# Designing a minibinder against 2-oxo-4-hydroxy-4-carboxy-5-ureidoimidazoline decarboxylase

How can a protein grip a surface where acidic side chains, which favor water, lie beside small nonpolar ones, which offer little to bury? A helical site on 2-oxo-4-hydroxy-4-carboxy-5-ureidoimidazoline decarboxylase poses this problem for a 93-residue minibinder. Every structure and outcome here is computed, and none is measured.

Target sequence: MTTVEDALEGTTPLAQKVRAGGPYGSTEALVAQMRAVLPELTEEEKVQTLNAHPRIGEDPRRLSTRSLREQGGDTLPELERLNADYEQRFGFRFVVFVNRRPKSEIVEVLRRRLGRSRAEEIDEGLQAIVDIAEDRLRS

Starting binder: QKKKRFEKFKRALKYQLRLFKRAMDLSDEEYKKYLSYFINFYKRDRKKFRKAMLDFLAENGLNGAGDFSDEQLLYLFFKTASRTGSISYALFV

Modelled complex:
Amino acid sequence: MTTVEDALEGTTPLAQKVRAGGPYGSTEALVAQMRAVLPELTEEEKVQTLNAHPRIGEDPRRLSTRSLREQGGDTLPELERLNADYEQRFGFRFVVFVNRRPKSEIVEVLRRRLGRSRAEEIDEGLQAIVDIAEDRLRS
Amino acid sequence: QKKKRFEKFKRALKYQLRLFKRAMDLSDEEYKKYLSYFINFYKRDRKKFRKAMLDFLAENGLNGAGDFSDEQLLYLFFKTASRTGSISYALFV
Repeated sequence: MTTVEDALEGTTPLAQKVRAGGPYGSTEALVAQMRAVLPELTEEEKVQTLNAHPRIGEDPRRLSTRSLREQGGDTLPELERLNADYEQRFGFRFVVFVNRRPKSEIVEVLRRRLGRSRAEEIDEGLQAIVDIAEDRLRS
Repeated sequence: QKKKRFEKFKRALKYQLRLFKRAMDLSDEEYKKYLSYFINFYKRDRKKFRKAMLDFLAENGLNGAGDFSDEQLLYLFFKTASRTGSISYALFV
């Protein structure tokens, strides 16, 4: 059984807000609450929630070494470099729901997102966190 | 009370509509028009507002949401509208 905390990478501010509103009668209700409560988080709480997520490439559930080799060899070092650039620029971790996409597509996503505003990236990252949580809850 | 509920609704609406604006590439004018419409509709008759939301969701295959909060319904409405590329005319007449 996947708990709220398991789905959301621990006892984050988001997980705490969701837990306070429970219990939930369905996965649909739980996910809807995750989305609905996001605007109630302060910016500091949003950043803390983002920073609880493992960096891309650190979560073995999300990417495979075989996929990297099939995509031309150098994708992982570039992904790591761009991820570091993202964190330096924005002050929080890059979060994306990979959804079985090859790392080469994720590299292009990351390049595009480096050019966006901090406010947009907070929104995008939090949506990705809930997308990942929803996927975990449905499996 | 009613004021706290209304302020919570407005925060949720602004958030969900901002995400929708970005997803659908809406203009600032369209954003302001939808924002004003939703705020006025909710203020005038919350019960009719909720019914319109639930009817739209049911028309799009999402039944059984009657116990969802206003904020959860807003999320579901804009998620559904983004997926289908349109918003129910019942809310924008």

Each candidate makes replacements in the parent, the best binder so far, and is compared with it.

## Arginine 22 to glutamine, phenylalanine 68 to leucine, glutamate 71 to arginine

This candidate is predicted to weaken binding greatly. In the parent, Arg22 on helix 1 forms a salt bridge with target Asp123, loop residue Phe68 covers target Ala29 and Ala32, and Glu71 on helix 4 grazes target Ala36. No reliable binding arrangement emerges afterward, possibly because a charge pair and an aromatic surface disappear together.

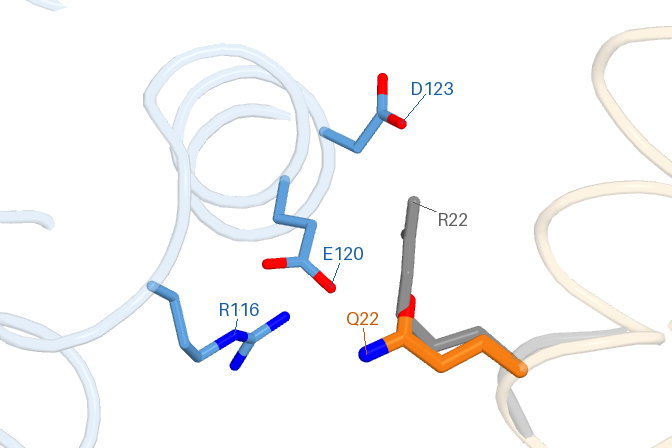
Arginine 22 to glutamine, with the old side chain gray, the new one orange, and target Arg116, Glu120 and Asp123 blue. In every panel, a dashed line is a polar contact in that particular model; a bond that most other predictions lack is treated as absent in the text.

## Arginine 11 to histidine, tyrosine 15 to arginine, phenylalanine 68 to lysine

A large loss of affinity is expected. On helix 1, the parent's Arg11 pairs with target Glu40, while Tyr15 rests against target Leu38 and Pro39 and hydrogen-bonds to target Gln127. The candidate cannot be placed with confidence. Charged side chains probably substitute poorly for rings over nonpolar patches.

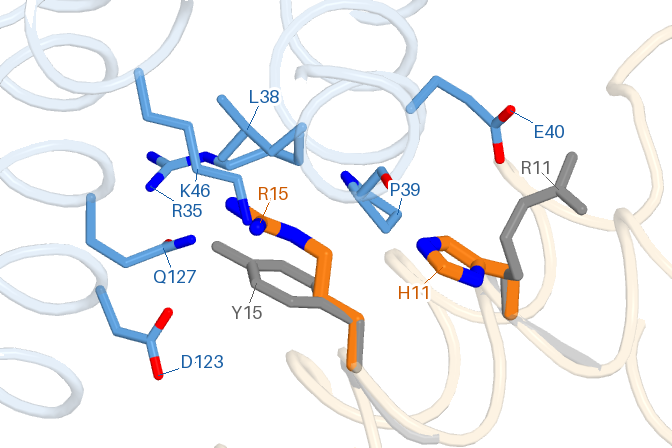
Tyrosine 15 to arginine and arginine 11 to histidine, near target Leu38, Pro39, Glu40 and Gln127.

## Arginine 18 to glycine, tyrosine 75 to phenylalanine

The pair is predicted to be very harmful, and no dependable complex results. Glycine removes the side chain that bridges to target Asp123 and may loosen helix 1. On helix 4, Tyr75 lies against target Ala32 and Arg35, hydrogen-bonding to the latter; phenylalanine keeps the ring but lacks the hydroxyl. Either replacement could be responsible.

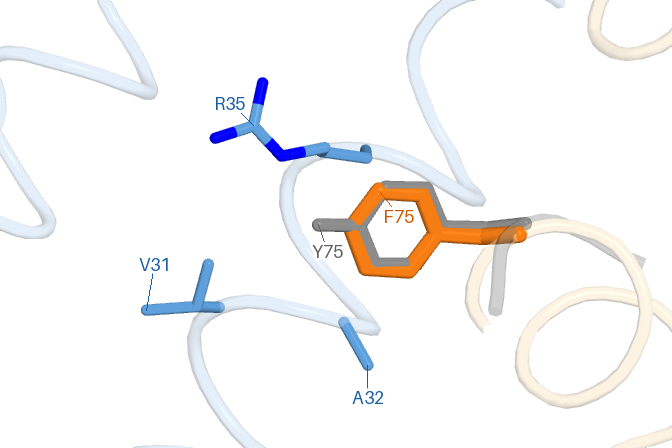
Tyrosine 75 to phenylalanine, beside target Val31, Ala32 and Arg35.

## Arginine 11 to asparagine, arginine 22 to tyrosine, glutamine 72 to serine

Predicted binding weakens sharply, and the binder's placement becomes uncertain. Two positive partners for target Glu40 and Asp123 are gone. Serine may also be too short to reproduce the hydrogen bond from Gln72, on helix 4, to target Gln33.

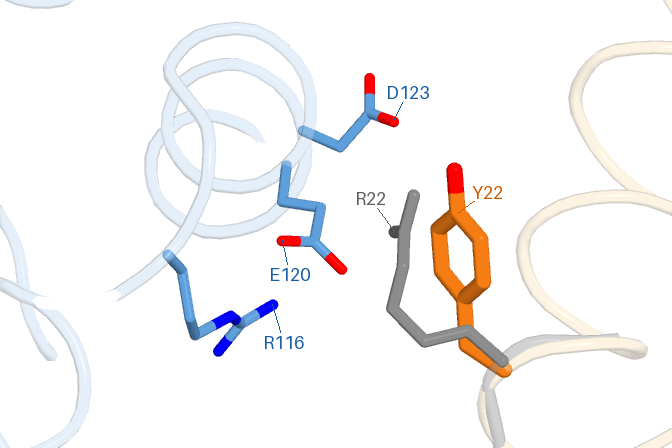
Arginine 22 to tyrosine, with target Arg116, Glu120 and Asp123.

## Lysine 8 to arginine, leucine 91 to asparagine

These replacements are expected to enhance affinity, and both enter the parent. Position 8 on helix 1 only brushes target Glu40 with either side chain, and loop position 91 makes no lasting target contact. The contacts do not explain the gain.

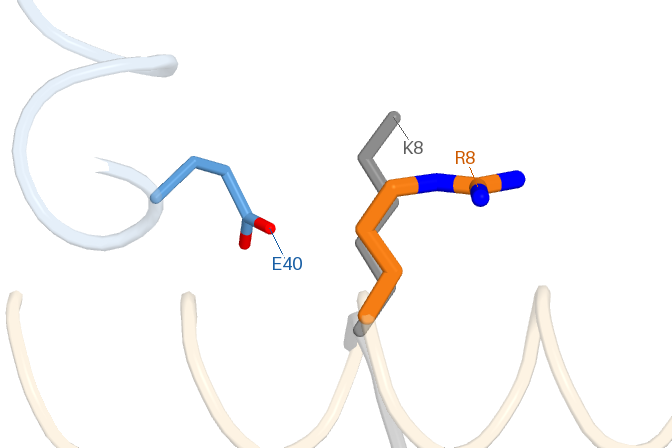
Lysine 8 to arginine, near target Glu40.

## Leucine 57 to valine, alanine 58 to lysine, asparagine 63 to serine

This set is predicted to be harmless but no help, so the parent stays. Positions 57 and 58 on helix 3 and loop position 63 engage the target neither before nor after. Elsewhere, Phe68 loses its contact with target Ala32 at no evident cost.

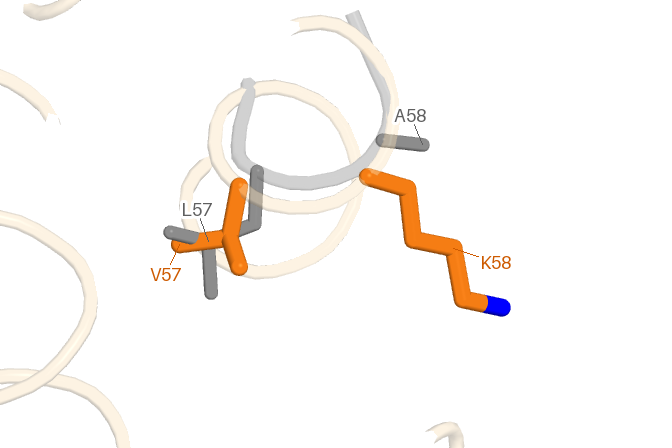
Leucine 57 to valine and alanine 58 to lysine, with no target residue close enough to draw.

## Alanine 23 to lysine, alanine 52 to lysine, glutamate 71 to proline

Expected affinity is about the same, and the parent is retained. Positions 23 and 52, on helices 1 and 3, remain without steady target contacts. Proline often disrupts helices, yet Pro71 seems tolerated, skimming target Ala36 as glutamate does.

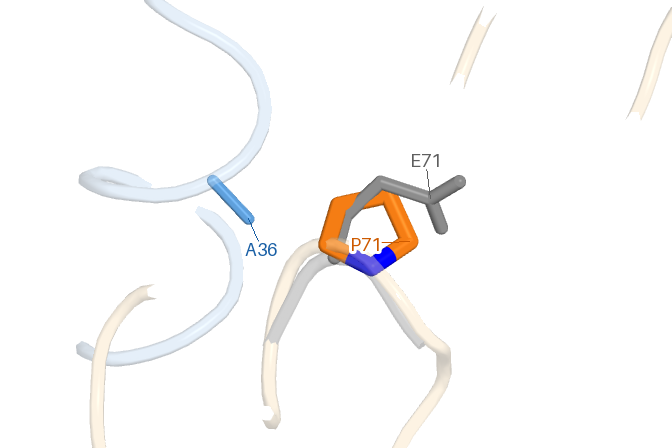
Glutamate 71 to proline, beside target Ala36.

## Arginine 18 to tyrosine, leucine 19 to tyrosine, arginine 22 to aspartate

Together these are expected to reduce affinity severely. In the parent, all three helix 1 residues contact target Asp123. The binder now sits differently: Tyr18 hydrogen-bonds to target Glu87, Tyr19 to target Asn83, and Asp22 pairs with target Arg55. Losing two positive charges and adding a negative one plausibly disfavors the original acidic patch.

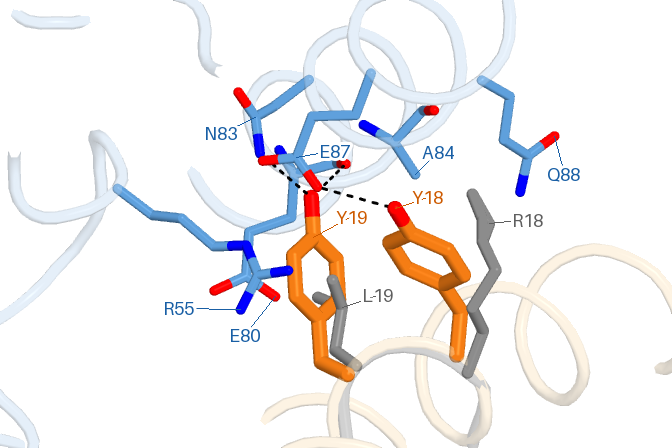
Leucine 19 to tyrosine and arginine 18 to tyrosine, with target Arg55, Asn83, Ala84 and Glu87.

## Alanine 12 to methionine, asparagine 40 to aspartate, glutamate 71 to proline

This candidate is predicted to strengthen binding and becomes the parent. On helix 1, Ala12 hardly reaches target Pro39, whereas Met12 settles against both target Ala36 and Pro39. Position 40 on helix 2 has no steady target contact, and position 71 remains marginal. Extra nonpolar burial is a reasonable explanation, although methionine is not tested alone.

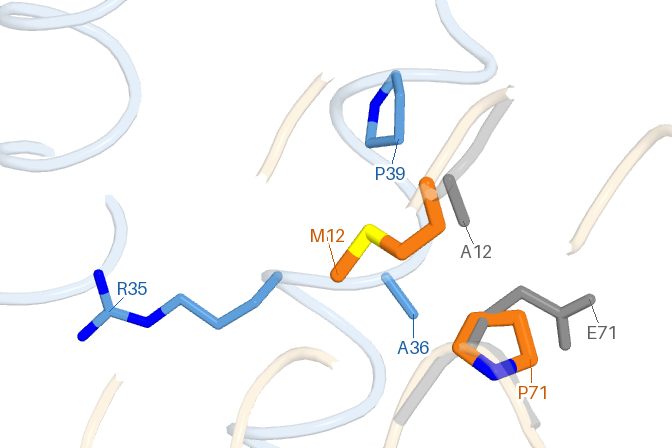
Alanine 12 to methionine and glutamate 71 to proline, with target Arg35, Ala36 and Pro39.

## Methionine 12 to leucine, glutamine 72 to tyrosine

The prediction is much weaker binding, with no trustworthy arrangement. Branched leucine may fit target Ala36 and Pro39 less well than flexible methionine. Alternatively, tyrosine may be unable to match Gln72, which touches target Ala32 while hydrogen-bonding to target Gln33.

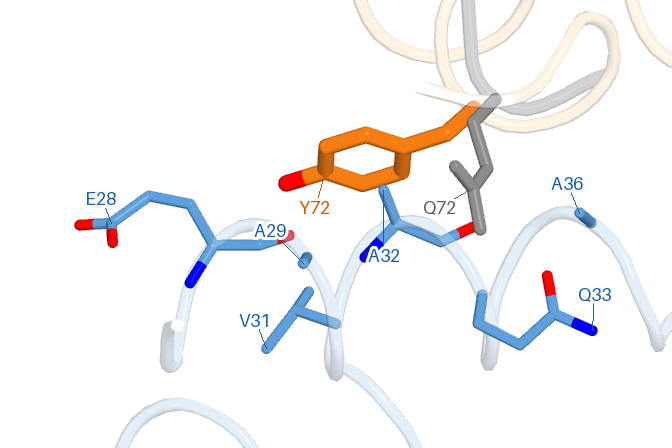
Glutamine 72 to tyrosine, near target Ala29, Ala32, Gln33 and Ala36.

## Phenylalanine 38 to leucine, leucine 54 to isoleucine, phenylalanine 56 to leucine

Little change in binding is predicted, and the parent stands. These positions on helices 2 and 3 stay hydrophobic, and none holds a target contact in either form.

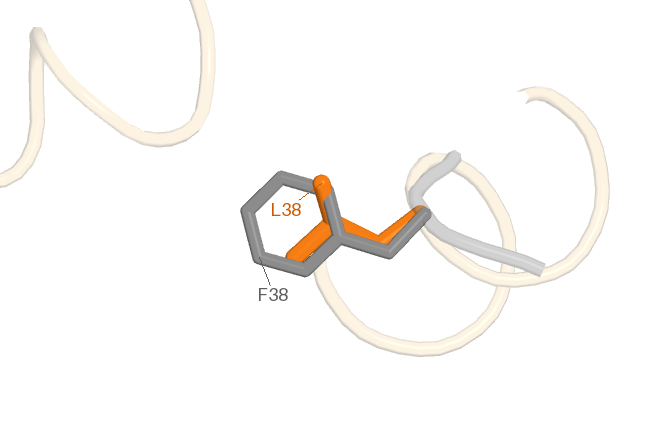
Phenylalanine 38 to leucine, with no target residue within drawing range.

## Phenylalanine 56 to leucine, threonine 84 to lysine, serine 88 to lysine

The combination is predicted to be helpful, and all three are carried forward. The positions lie on helix 3, helix 4 and a loop, without steady target contacts before or after, though Gln72 gains packing against target Gln33. Added positive charge might complement the acidic site from a distance, but direct contacts leave the cause open.

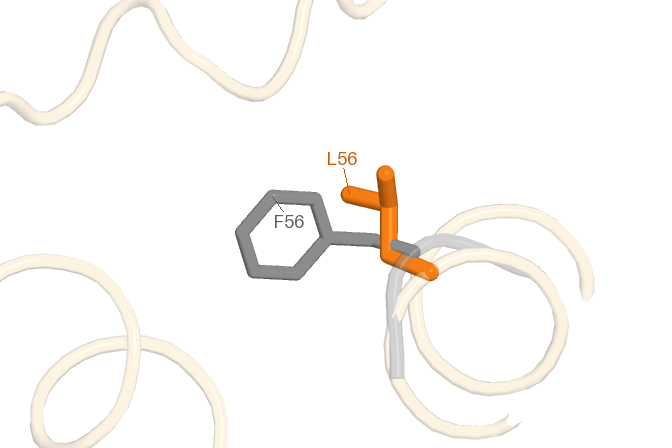
Phenylalanine 56 to leucine, with no target residue near enough to show.

## Arginine 8 to leucine, glutamine 72 to phenylalanine, tyrosine 75 to isoleucine

Affinity is expected to fall steeply, and no convincing complex forms. The new helix 4 side chains cannot hydrogen-bond to target Gln33 or Arg35, and Leu8 removes a positive charge near target Glu40. Hydrophobicity appears to be a poor trade for these polar groups.

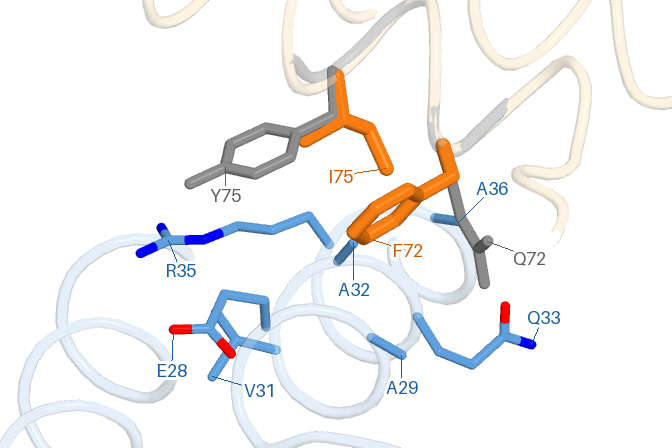
Glutamine 72 to phenylalanine and tyrosine 75 to isoleucine, near target Ala32, Gln33 and Arg35.

## Methionine 12 to alanine, leucine 19 to phenylalanine, leucine 62 to valine

These replacements are predicted to weaken binding substantially. Ala12 gives up methionine's packing and merely grazes target Pro39. Phe19 meets target Asp123 and Gln127 as leucine does, and loop position 62 stays out of contact. Although Pro71 now rests on target Ala36, Arg22 leaves target Glu120 and approaches target Arg116. Lost burial and charge repulsion may both contribute.

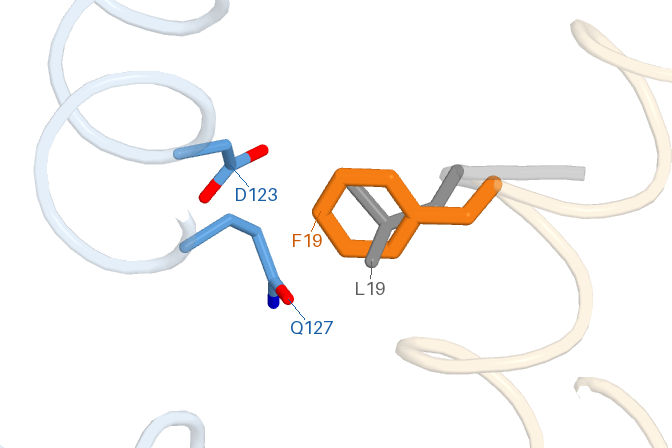
Leucine 19 to phenylalanine, beside target Asp123 and Gln127.

## Methionine 12 to phenylalanine, tyrosine 15 to tryptophan, arginine 22 to glutamine

This candidate is expected to reduce affinity greatly. Both new rings reach target Arg35, but Gln22 trades the salt bridge with target Asp123 for a hydrogen bond to target Arg116. Phe68 also leaves target Ala29 and Ala32, and Gln72 loses its hydrogen bond. Bulk on helix 1 may pry the rest of the interface away.

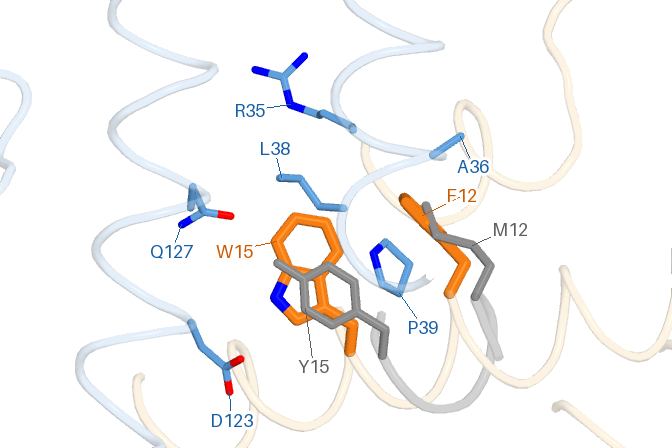
Tyrosine 15 to tryptophan and methionine 12 to phenylalanine, with target Arg35, Leu38, Pro39 and Gln127.

## Arginine 8 to valine, arginine 18 to glutamate

A strongly harmful effect is predicted, with the binder's position unresolved. Glu18 puts a negative charge where arginine pairs with target Asp123, suggesting repulsion. Val8 also removes the positive charge near target Glu40.

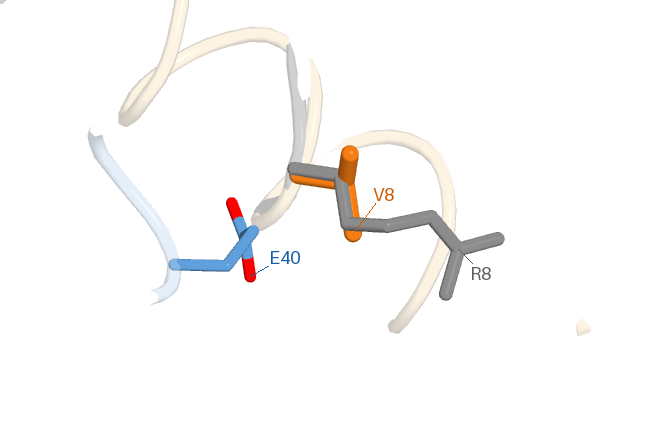
Arginine 8 to valine, near target Glu40.

## What this target wants from a binder

The best design is the parent that acquires Leu56, Lys84 and Lys88, having already gained Arg8, Asn91, Met12, Asp40 and Pro71. It is predicted to bind far better than the start, with a confidently modelled interface.

Final binder: QKKKRFERFKRMLKYQLRLFKRAMDLSDEEYKKYLSYFIDFYKRDRKKFRKAMLDLLAENGLNGAGDFSDPQLLYLFFKTASRKGSIKYANFV

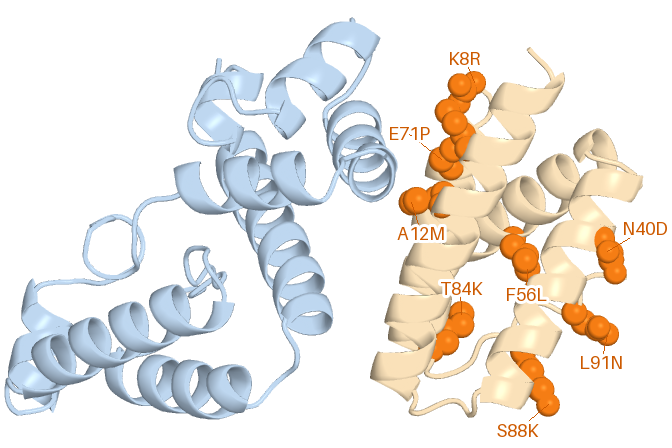
The final complex, with the target pale blue, the binder pale orange, and side chains that differ from the start as orange spheres.

Because replacements always come in groups, individual preferences are inferences. On helix 1, the predictions favor positive charges facing the acids: Arg11 at target Glu40, and Arg18 and Arg22 at target Asp123. Between them, they favor flexible, nonpolar Met12 over target Ala36 and Pro39, Tyr15 for both packing and hydrogen bonding, and moderately sized Leu19 against target Asp123 and Gln127.

Across the interface, they favor aromatic Phe68 over target Ala29 and Ala32, with Gln72 and Tyr75 hydrogen-bonding to target Gln33 and Arg35. Peripheral positions leave more room for change. The predictions argue against removing or reversing the arginine charges, putting charges in place of the interface rings, discarding hydrogen-bonding groups, or crowding helix 1 with larger aromatics.